Client: The residue that catches my eye on this target is an aspartate, in a loop just past the end of a helix, with a phenylalanine and a leucine on either side. The target is the periplasmic divalent cation tolerance protein from Bacteria, perhaps only one domain of it, and the binder is an antibody Fv. Numbering runs sequentially along each chain.

Target: MSSPPPLRLLFSTCPDPASAARIAQVLVEERLAACVSRLPGVHATYRWQDVVEQAEEVLLLIKTAADRIPALQQRLCELHPFDLPELIELEVAGGLPAYLQWVYAETREEP
Starting HC and LC: VH: QVQLQQSGPELEKPGASVKISCKASGYNFSYSSMNWVKQSHGKSLEWIGLIFIFIDSISYNQKFRGKATLTVDKSSSTAYMDLLSLTSEDSAVYFCARKSDDHRGFAYWGSGTPVTVSS VL: DIELTQSPAIMSASPGEKVTMTCSASSSLFDIHWYQQKSGTSPKRWIYDTSKLASGVPGRFSGSGSGNSYSLTISSVEAEDDATYYCQQFDNVPYTFGSGTKVEIK

The two are predicted to dock like this:
């Protein structure tokens, strides 16, 4: 039997709470993520097309398994209002074992 | 100014293939996606698929799998759609379409490429 | 696939009349988007995110609804509103369009 895949924490941002809620709902319903936390009040500063811009955004903290990320990326691009959505992946170095197992279990493609 | 310039009308025989182009300007093509939409005469709009250029990934409407093939040439900022094994049911106007940077919905449309498949 | 059913398929209106068309979805949606298409032209984004007017769209247009039921209203139609209006969902692939409501002004 192969080892369970490693877990990941992903960051993404949305332009508004409605988009963040929609994305969070779909990712959990489709078992692409175990949990999506939504943090309002993010103020982003970035360069886009040679202009430095400001925006208020909602941060998404996405808990999932590494083997779900290709499908998650595709689905996020389909749902996201931004042309180029942010998606940054971090390794999970450890955690409460029961919680990590729950994240793994909730991201299996079960019938 | 965002512009989507499509190739001109096509007249083809059944069984042939056609390649339609959509040249984009006025935005960063490589950080975007491109959608294709079919409109048969007197009928509604059908989404064919899209290519996410920044990850080189394609989503097809299952109805068009095996019929349409989506590609891009990043160096010329041009999206392409190949229609294979043409039949009279493929006669339609084909649009490329793009959402805006930060809103859903197709904000920008090409002028359309009519394809006529003669018997 | 999410089916969008538009009603009516065709309607006639005299200038100054209020018209309302509907778009019903087979599944609950977060938002609906509307396009105006005049004969021989490309569709134009008209209303996005259910109720937001695209740039240049006259204030007599409005959109409303939630879940499975959405509508587009023209408070006082004008001759230039003679067109076909399509609803579209952008929630799930395949993205789907309604069959259209043709508005004839006379």
């Amino acid at each position: 039997m192969s080892s369970p895949p490693p877990l990941r924490l992903l960051f993404s941002t949305c332009p508004d709470p409605a988009s963040a809620a929609r994305i969070a709902q779909v990712l959990v319903e489709e078992r692409l993520a175990a949990c999506v936390s939504r943090l309002p009040g993010v103020h982003a500063t970035y360069r886009w097309q040679d202009v430095v811009e400001q925006a208020e955004e909602v941060l998404l903290l996405i808990k999932t398994a590494a083997d779900r990320i290709p499908a998650l990326q595709q689905r996020l691009c389909e749902l996201h209002p931004f042309d180029l959505p942010e998606l940054i992946e971090l390794e999970v170095a450890g955690g409460l074992p029961a919680y990590l197992q729950w994240v793994y279990a909730e991201t299996r493609e079960e019938p | 100014q965002v512009q989507l310039q499509q190739s001109g009308p096509e007249l083809e025989k059944p069984g042939a293939s056609v390649k339609i182009s959509c040249k984009a300007s006025g935005y960063n093509f490589s950080y975007s996606s491109m959608n294709w939409v079919k409109q048969s005469h007197g009928k509604s709009l059908e989404w064919i698929g899209l290519i996410f250029i920044f990850i080189d990934s394609i989503s097809y409407n299952q109805k068009f799998r095996g019929k349409a093939t989506l590609t891009v040439d990043k160096s010329s900022s041009t999206a392409y759609m190949d229609l294979l094994s043409l039949t009279s049911e493929d006669s339609a106007v084909y649009f490329c379409a793009r959402k805006s940077d930060d809103h859903r919905g197709f904000a920008y449309w090409g002028s359309g490429t009519p394809v006529t498949v003669s018997s | 696939d999410i089916e969008l059913t538009q009603s009516p398929a065709i309607m006639s209106a005299s200038p100054g009349e209020k018209v309302t068309m509907t778009c019903s979805a087979s599944s609950s949606l977060f938002d609906i988007h509307w396009y105006q298409q005049k004969s021989g032209t490309s569709p134009k984004r008209w209303i996005y995110d259910t109720s937001k007017l695209a740039s240049g769209v006259p204030g007599r247009f409005s959109g409303s609804g939630s879940g499975n039921s959405y509508s587009l209203t023209i408070s006082s139609v004008e001759a230039e509103d003679d067109a076909t209006y399509y609803c579209q969902q952008f929630d799930n692939v395949p993205y789907t369009f309604g069959s259209g409501t043709k508005v004839e002004i006379k």

How does the starting antibody meet that aspartate?

Consultant: Through charge. It is Asp83, and HC Arg98 forms a salt bridge with it, while HC Lys99 hydrogen-bonds to the backbone of the target's Pro81 and Phe82. CDR-H2 lies over the neighbouring helix: HC Phe52 packs on the target's Gln74, Cys77 and Glu78, and HC Phe54 on Cys77, Leu84 and Pro85. On the light chain, LC Phe30 packs on the target's Arg22, and LC Tyr95 hydrogen-bonds to the backbone of Glu78. All of this, outcomes included, is what a structure prediction model expects, and real binding may differ.

Client: Start with CDR-H2. What does HC Phe52→Tyr do?

Consultant: Predicted affinity falls, so the starting antibody remains the working design. Phe52 packs on the target's Gln74, Cys77 and Glu78; with tyrosine, the model no longer places the complex with confidence. The added hydroxyl is probably unwelcome in a spot that held a purely nonpolar ring.

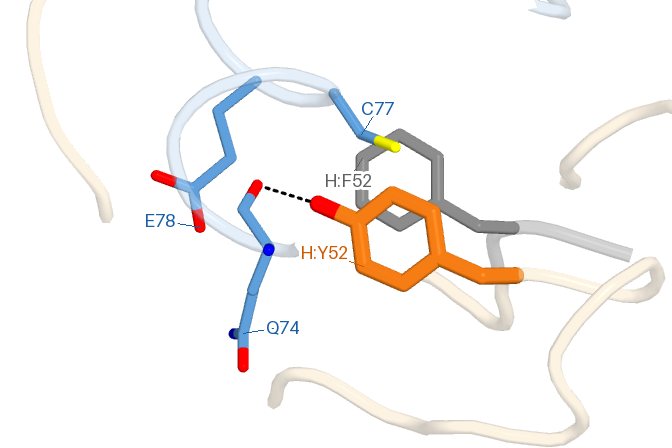
HC Phe52→Tyr near the target's Gln74, Cys77 and Glu78, with the old side chain in gray, the new one in orange and the target in blue. The close-ups each come from a single predicted structure, whose polar contacts are dashed; the text follows the consensus of the predictions, so the two can differ.

Client: Next, one replacement on each chain: HC Phe54→Leu/LC Asn92→Lys.

Consultant: Predicted affinity hardly moves, and the working design stays as it was. Leu54 keeps its packing on the target's Leu84 but loses Cys77 and Pro85. LC Asn92 gives up a hydrogen bond to the target's Arg75, and Lys92 only grazes that residue and Glu30. Elsewhere, LC Phe30 picks up packing on Gln25 and Val26, which may offset the losses.

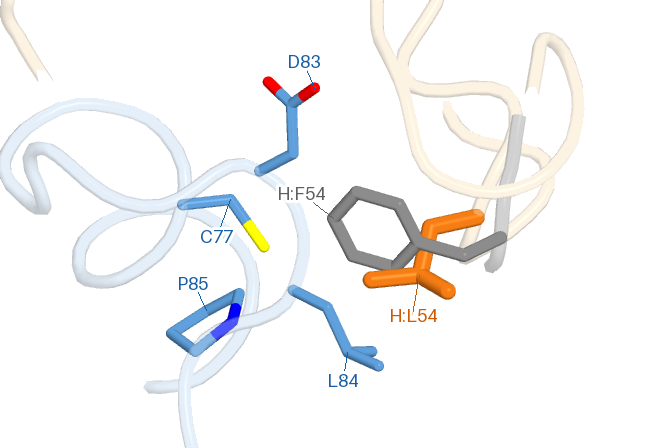
HC Phe54→Leu near the target's Cys77, Asp83, Leu84 and Pro85.

Client: Now a set of four: HC Tyr27→Gln/HC Phe54→Gln/HC Arg104→Ile/LC Phe30→Tyr.

Consultant: This set lowers predicted affinity, and none of it is kept. Gln54 merely brushes the target's Leu84 and Pro85, and has lost Cys77. Ile104 holds on to Pro81 but not Arg22, while LC Tyr30 still packs on Arg22 and Gln27 now packs on Gln49. Polar glutamine is likely a poor stand-in for phenylalanine at 54, though the four changes can't be separated.

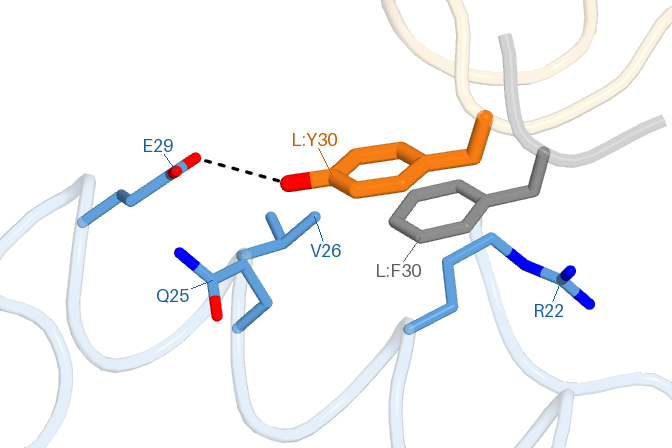
LC Phe30→Tyr near the target's Arg22, Gln25, Val26 and Glu29.

Client: Back to position 52, this time with a charge: HC Phe52→Arg.

Consultant: A sharp fall in predicted affinity, with no change to the working design. The packing on the target's Gln74, Cys77 and Glu78 is gone, and the model can't settle on a complex. Glu78 might seem a natural partner for arginine, but a long, charged chain probably suits this partly nonpolar spot badly.

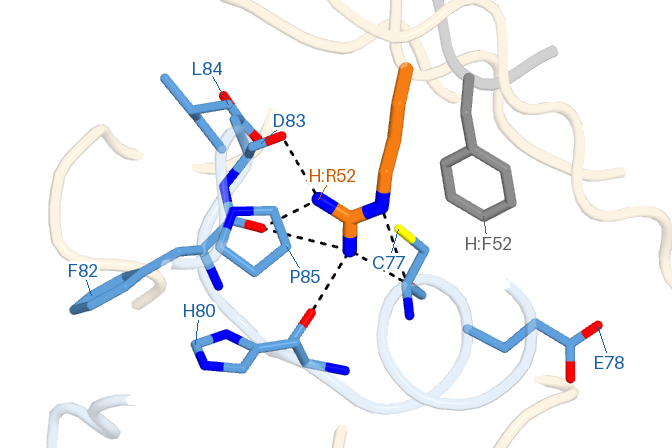
HC Phe52→Arg near the target's Cys77, Glu78, His80, Phe82, Asp83, Leu84 and Pro85.

Client: And a branched aliphatic there, paired with a light-chain proline: HC Phe52→Ile/LC Val93→Pro?

Consultant: Predicted affinity rises sharply, and both replacements enter the working design. Ile52 still packs on the target's Gln74 and Cys77, though no longer on Glu78, where HC Leu50 now packs instead. LC Pro93 trades Val93's packing on Glu78 for a light touch on Arg75. HC Tyr31 loses Trp48, and HC Phe54 loses Pro85. A smaller nonpolar side chain may simply fit better at 52, but the pair shares the credit, and the contacts alone don't account for so large a gain.

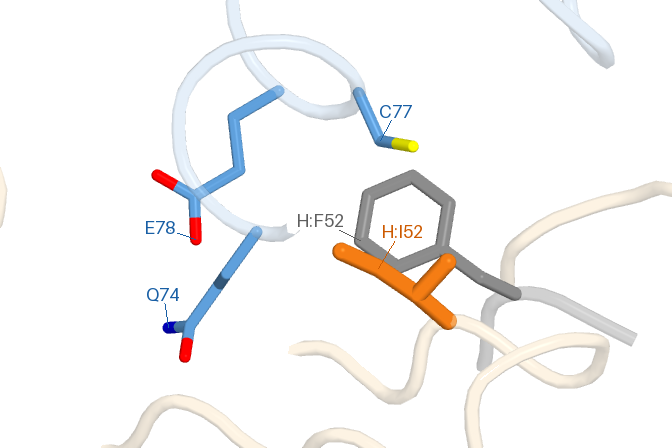
HC Phe52→Ile near the target's Gln74, Cys77 and Glu78.

Client: From that design, take four aromatic replacements: HC Tyr31→Phe/HC Phe54→Trp/HC Arg104→Tyr/LC Phe30→Tyr.

Consultant: The set is dropped, because predicted affinity falls sharply. Trp54 still packs on the target's Cys77 and Leu84, and Tyr104 finds new hydrogen bonds to Asp16 and Ser19. But Phe31 barely reaches Leu84, and LC Tyr30 leaves Arg22, Gln25 and Val26 for Ala18. HC Lys99, itself unchanged, loses its salt bridge with Asp83 and its hydrogen bonds to the loop backbone. That lost charge pairing is a likely cost, whichever replacement brings it about.

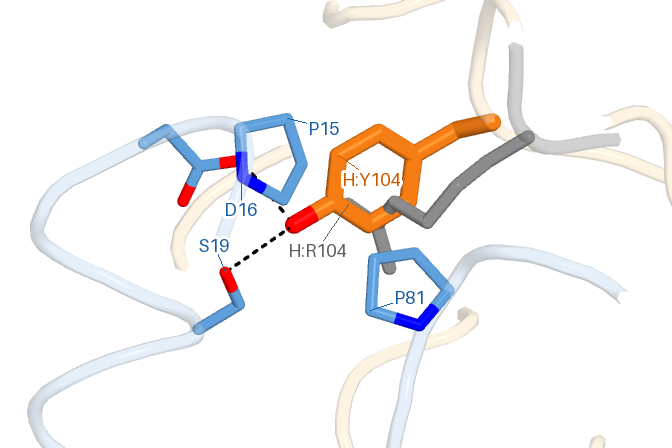
HC Arg104→Tyr near the target's Pro15, Asp16, Ser19 and Pro81, with the old binder laid onto the new pose.

Client: A single replacement in CDR-H3, then: HC His103→Thr.

Consultant: Up goes predicted affinity, and Thr103 joins the working design. The contacts don't say why. Both residues make the same backbone-to-backbone hydrogen bond with the target's Pro81, and no side-chain contact is recorded for either.

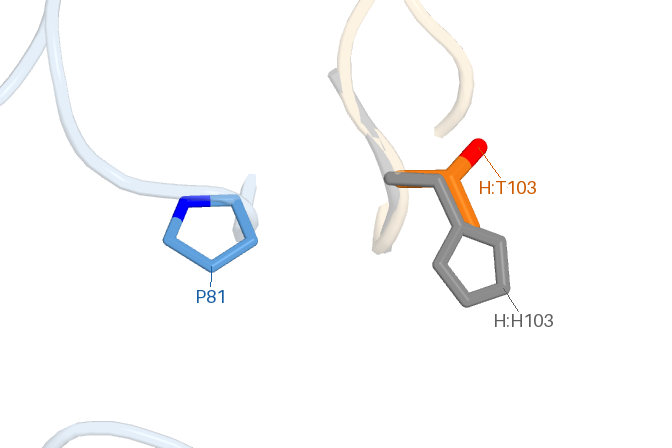
HC His103→Thr near the target's Pro81.

Client: What about HC Leu50→Tyr/LC Tyr95→Asn?

Consultant: Predicted affinity falls, and the working design is unchanged. Tyr50 looks good in isolation: it keeps Leu50's packing on the target's Glu78 and adds hydrogen bonds to Gln74 and Glu78. LC Asn95, however, makes no steady contact, where Tyr95 packs on Glu78 and hydrogen-bonds to Arg75 and Glu78. HC Ser59 also loses its hydrogen bonds to Gln74 and Glu78. The polar contacts lost probably outweigh those gained.

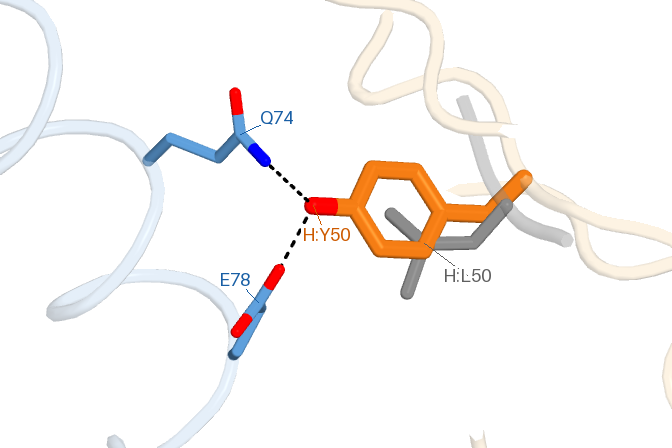
HC Leu50→Tyr near the target's Gln74 and Glu78.

Client: Four in the heavy chain: HC Ile52→Arg/HC Ser57→Leu/HC Arg104→Gly/HC Ala107→Gly.

Consultant: Predicted affinity drops sharply, and the set is discarded. The working design has Ile52 on the target's Gln74 and Cys77, Ser57 hydrogen-bonded to Gln74, and Arg104 packed on Arg22 and Pro81; Ala107 touches nothing steadily. With the replacements, no dependable arrangement emerges. Arginine at 52 again coincides with a collapse, so its charge is a plausible contributor, but three other changes come with it.

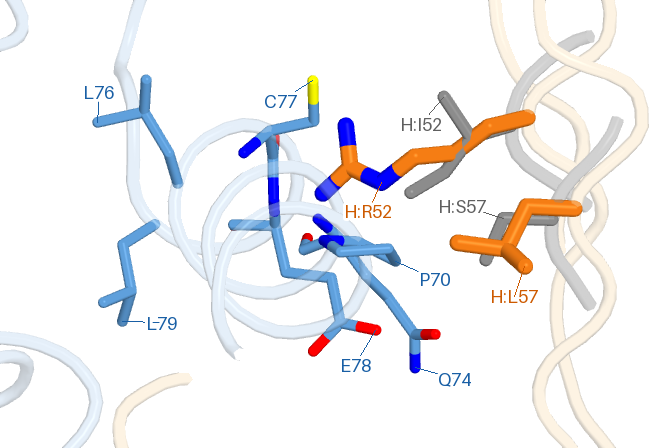
HC Ile52→Arg and HC Ser57→Leu near the target's Pro70, Gln74, Leu76, Cys77, Glu78 and Leu79, with the variant laid onto the earlier design's pose.

Client: Next, HC Tyr31→Arg/HC Ser32→Tyr/HC Ser57→Thr/HC Arg98→Asn.

Consultant: Another steep fall in predicted affinity; the working design holds. In it, Tyr31 packs on the target's Leu84, Ser32 skims Asp83, Ser57 hydrogen-bonds to Gln74, and Arg98 forms its salt bridge with Asp83. The altered complex can't be placed reliably. Asparagine carries no charge to pair with Asp83, which probably hurts, though the trial doesn't isolate it.

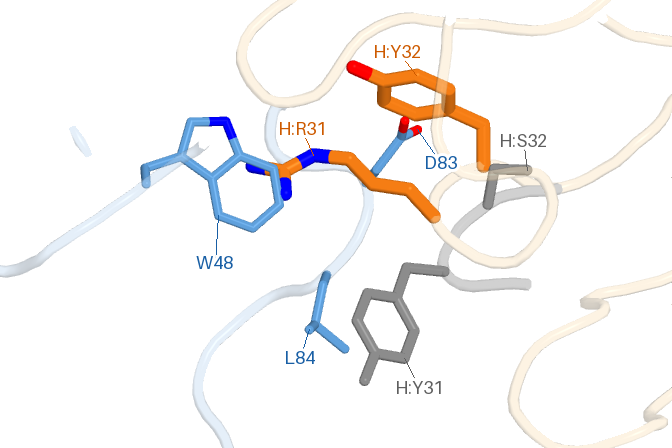
HC Tyr31→Arg and HC Ser32→Tyr near the target's Trp48, Asp83 and Leu84, with the variant laid onto the earlier design's pose.

Client: Position 31 alone, then: HC Tyr31→Asn.

Consultant: Predicted affinity stays about level, so tyrosine is retained. Asn31 still packs on the target's Leu84, just as Tyr31 does. An aromatic ring doesn't seem essential here.

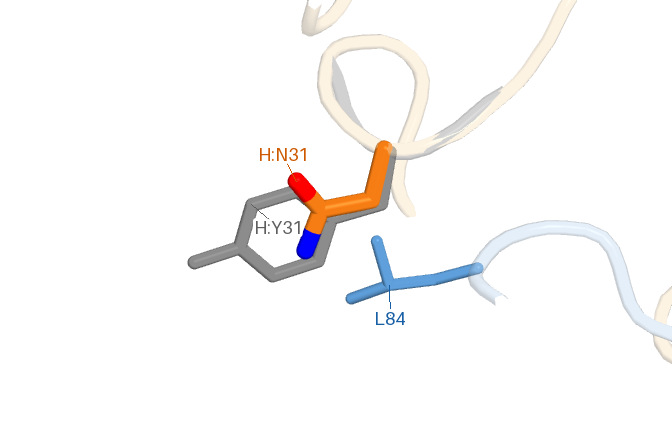
HC Tyr31→Asn near the target's Leu84.

Client: HC Tyr31→Phe/HC Leu50→Tyr/HC Ser59→Arg/HC Arg98→Gly?

Consultant: Sharply lower predicted affinity, so nothing is carried forward. Several contacts actually improve: Phe31 packs on the target's Trp48 as well as Leu84, Tyr50 hydrogen-bonds to Gln74 and Glu78, and Arg59 forms a salt bridge with Glu78. Against that, Gly98 reaches nothing, and Lys99 loses its salt bridge with Asp83 and its hydrogen bond to the backbone of Pro81. Leaving Asp83 without either positive partner is the likeliest cost.

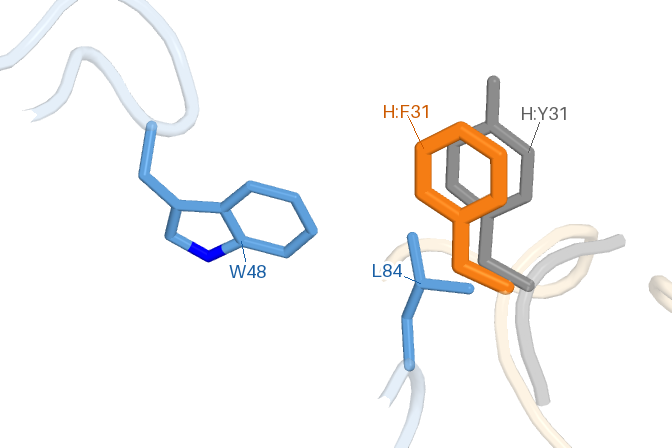
HC Tyr31→Phe near the target's Trp48 and Leu84.

Client: One on each chain: HC Ser59→Asn/LC Phe30→Ile.

Consultant: Predicted affinity falls, and the working design stands. Asn59 keeps the hydrogen bond to the target's Glu78 but loses the one to Gln74. LC Ile30 stays on Arg22 but gives up Gln25 and Val26, perhaps because it is smaller than phenylalanine. Which change matters more is unclear.

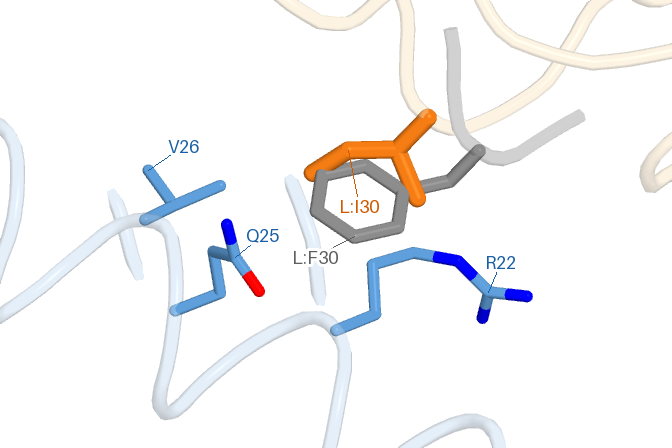
LC Phe30→Ile near the target's Arg22, Gln25 and Val26.

Client: HC Ser32→Val/HC Ser57→Thr/LC Asp91→Ser/LC Asn92→Ile.

Consultant: The model expects a large loss of affinity, and all four are rejected. Before the change, Ser57 hydrogen-bonds to the target's Gln74, the backbone of LC Asp91 hydrogen-bonds to Arg75, and Ser32 and LC Asn92 make only passing contact. Afterwards no trustworthy complex appears. Removing Asp91's negative charge beside Arg75 may contribute, but nothing here singles it out.

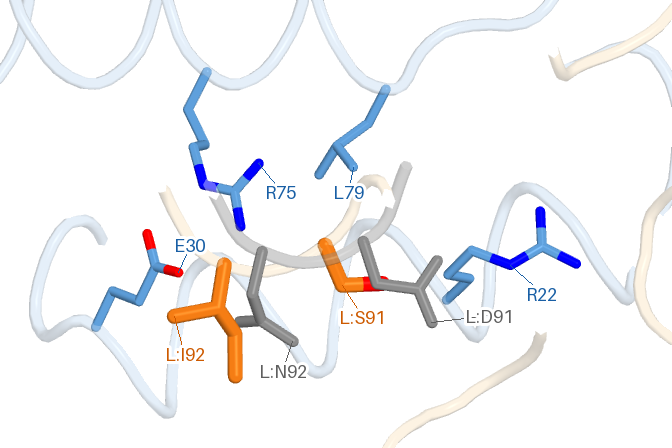
LC Asp91→Ser and LC Asn92→Ile near the target's Arg22, Glu30, Arg75 and Leu79.

Client: HC Ser59→Asn again, now with Lys99 replaced: HC Ser59→Asn/HC Lys99→Met.

Consultant: Predicted affinity falls sharply, leaving the working design in place. Lys99 packs on the target's Pro81, hydrogen-bonds to its backbone and forms a salt bridge with Asp83; Ser59 hydrogen-bonds to Gln74 and Glu78. With both replaced, the model loses its grip on the complex. Methionine can't supply lysine's charge, a probable part of the loss, though Asn59 may add to it.

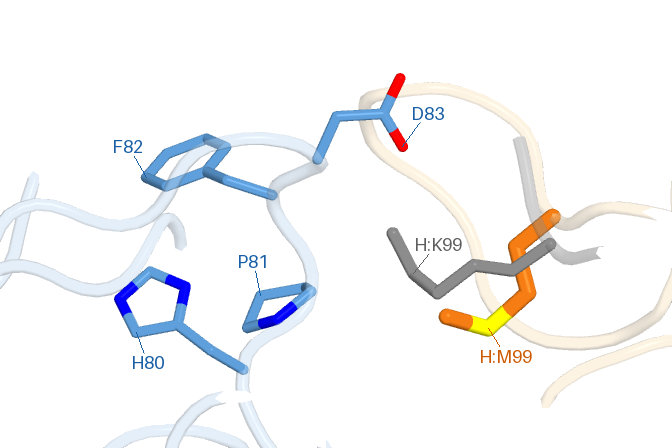
HC Lys99→Met near the target's His80, Pro81, Phe82 and Asp83.

Client: Two larger aromatics: HC Tyr31→Trp/HC Asp101→Tyr.

Consultant: No real change in predicted affinity, and neither is adopted. Trp31 packs on the target's Trp48 as well as Leu84. Tyr101 swaps Asp101's hydrogen bond to Trp48 for packing on it, and keeps the backbone-to-backbone hydrogen bond with Asp83. The added aromatic packing may roughly balance what is lost.

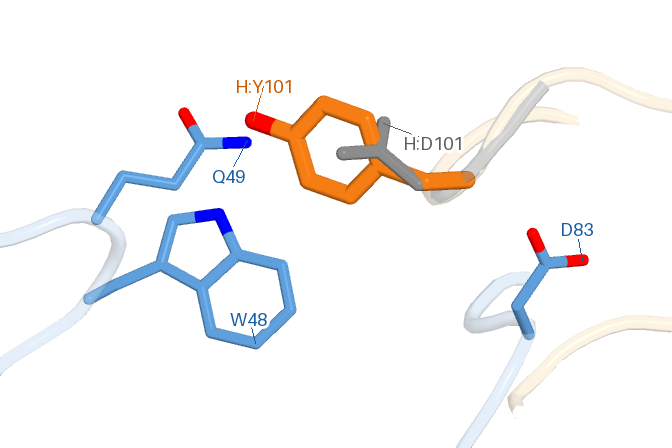
HC Asp101→Tyr near the target's Trp48, Gln49 and Asp83.

Client: HC Ile55→Leu, by itself?

Consultant: Predicted affinity is about the same, and the working design keeps isoleucine. Either residue packs on the target's Gln73, as might be expected of two nonpolar side chains of equal size.

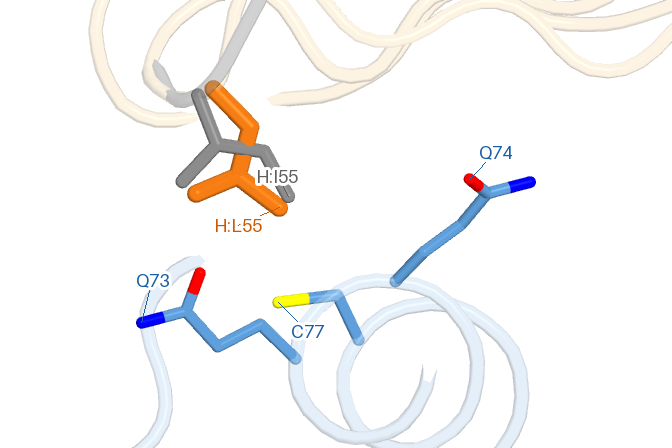
HC Ile55→Leu near the target's Gln73, Gln74 and Cys77.

Client: And that leucine in company: HC Ile55→Leu/HC Ser59→Arg/HC Asp102→Thr/LC Asn92→Lys.

Consultant: Predicted affinity rises, and all four enter the working design. Arg59 exchanges Ser59's hydrogen bonds to the target's Gln74 and Glu78 for packing and a salt bridge with Glu78, despite sitting near the like-charged Arg75. Leu55 still packs on Gln73, Thr102 still packs on Phe82, and LC Lys92 only brushes Arg75. The new salt bridge is the clearest candidate for the gain, but the credit belongs to the set.

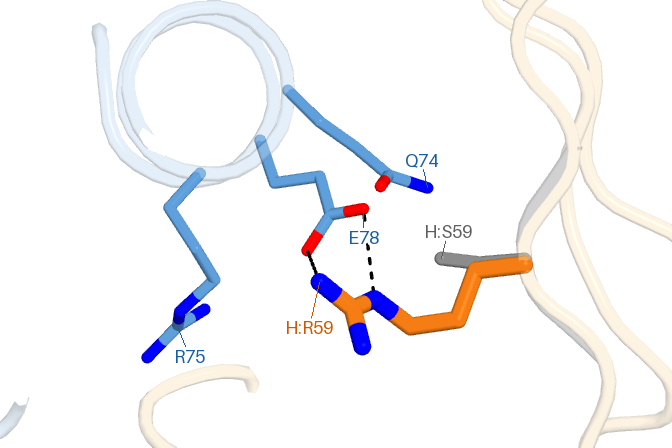
HC Ser59→Arg near the target's Gln74, Arg75 and Glu78.

Client: Which design comes out on top overall?

Consultant: This last one, with a predicted affinity far above the starting antibody's. It carries HC Phe52→Ile/HC Ile55→Leu/HC Ser59→Arg/HC Asp102→Thr/HC His103→Thr/LC Asn92→Lys/LC Val93→Pro.

Final HC and LC: VH: QVQLQQSGPELEKPGASVKISCKASGYNFSYSSMNWVKQSHGKSLEWIGLIIIFLDSIRYNQKFRGKATLTVDKSSSTAYMDLLSLTSEDSAVYFCARKSDTTRGFAYWGSGTPVTVSS VL: DIELTQSPAIMSASPGEKVTMTCSASSSLFDIHWYQQKSGTSPKRWIYDTSKLASGVPGRFSGSGSGNSYSLTISSVEAEDDATYYCQQFDKPPYTFGSGTKVEIK

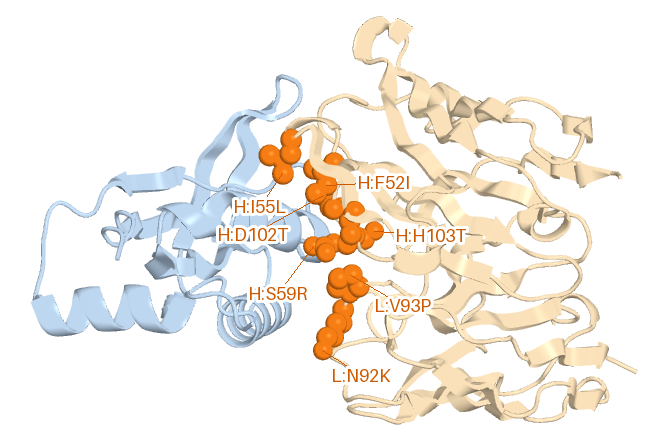
The whole final complex, with the target in pale blue, the binder in pale orange and the side chains that differ from the start as orange spheres.

Client: So what does this target want from a binder?

Consultant: The predictions favor positive charge facing the target's Asp83. HC Arg98 and HC Lys99 provide it, and every set that replaces either one falls sharply, though never in isolation.

Over the helix, HC 52 favors a compact nonpolar side chain: isoleucine arrives with the largest gain, while tyrosine and arginine each lose on their own. HC 54 seems to prefer a nonpolar residue too, but tryptophan and glutamine were tried there only in losing sets. HC 55 takes isoleucine or leucine equally. At HC 59, arginine can pair with Glu78, yet it appears in one winning set and one losing set, so it can't make up for contacts lost elsewhere.

HC 31 is forgiving, since asparagine alone changes little. Threonine at HC 103 helps by itself, for reasons the contacts don't show.

More tentatively, keep HC Ser57, HC Arg104, LC Phe30 and LC Tyr95, whose replacements appear only in losing sets. Above all, avoid stripping the charge opposite Asp83 or putting a polar or charged side chain at HC 52.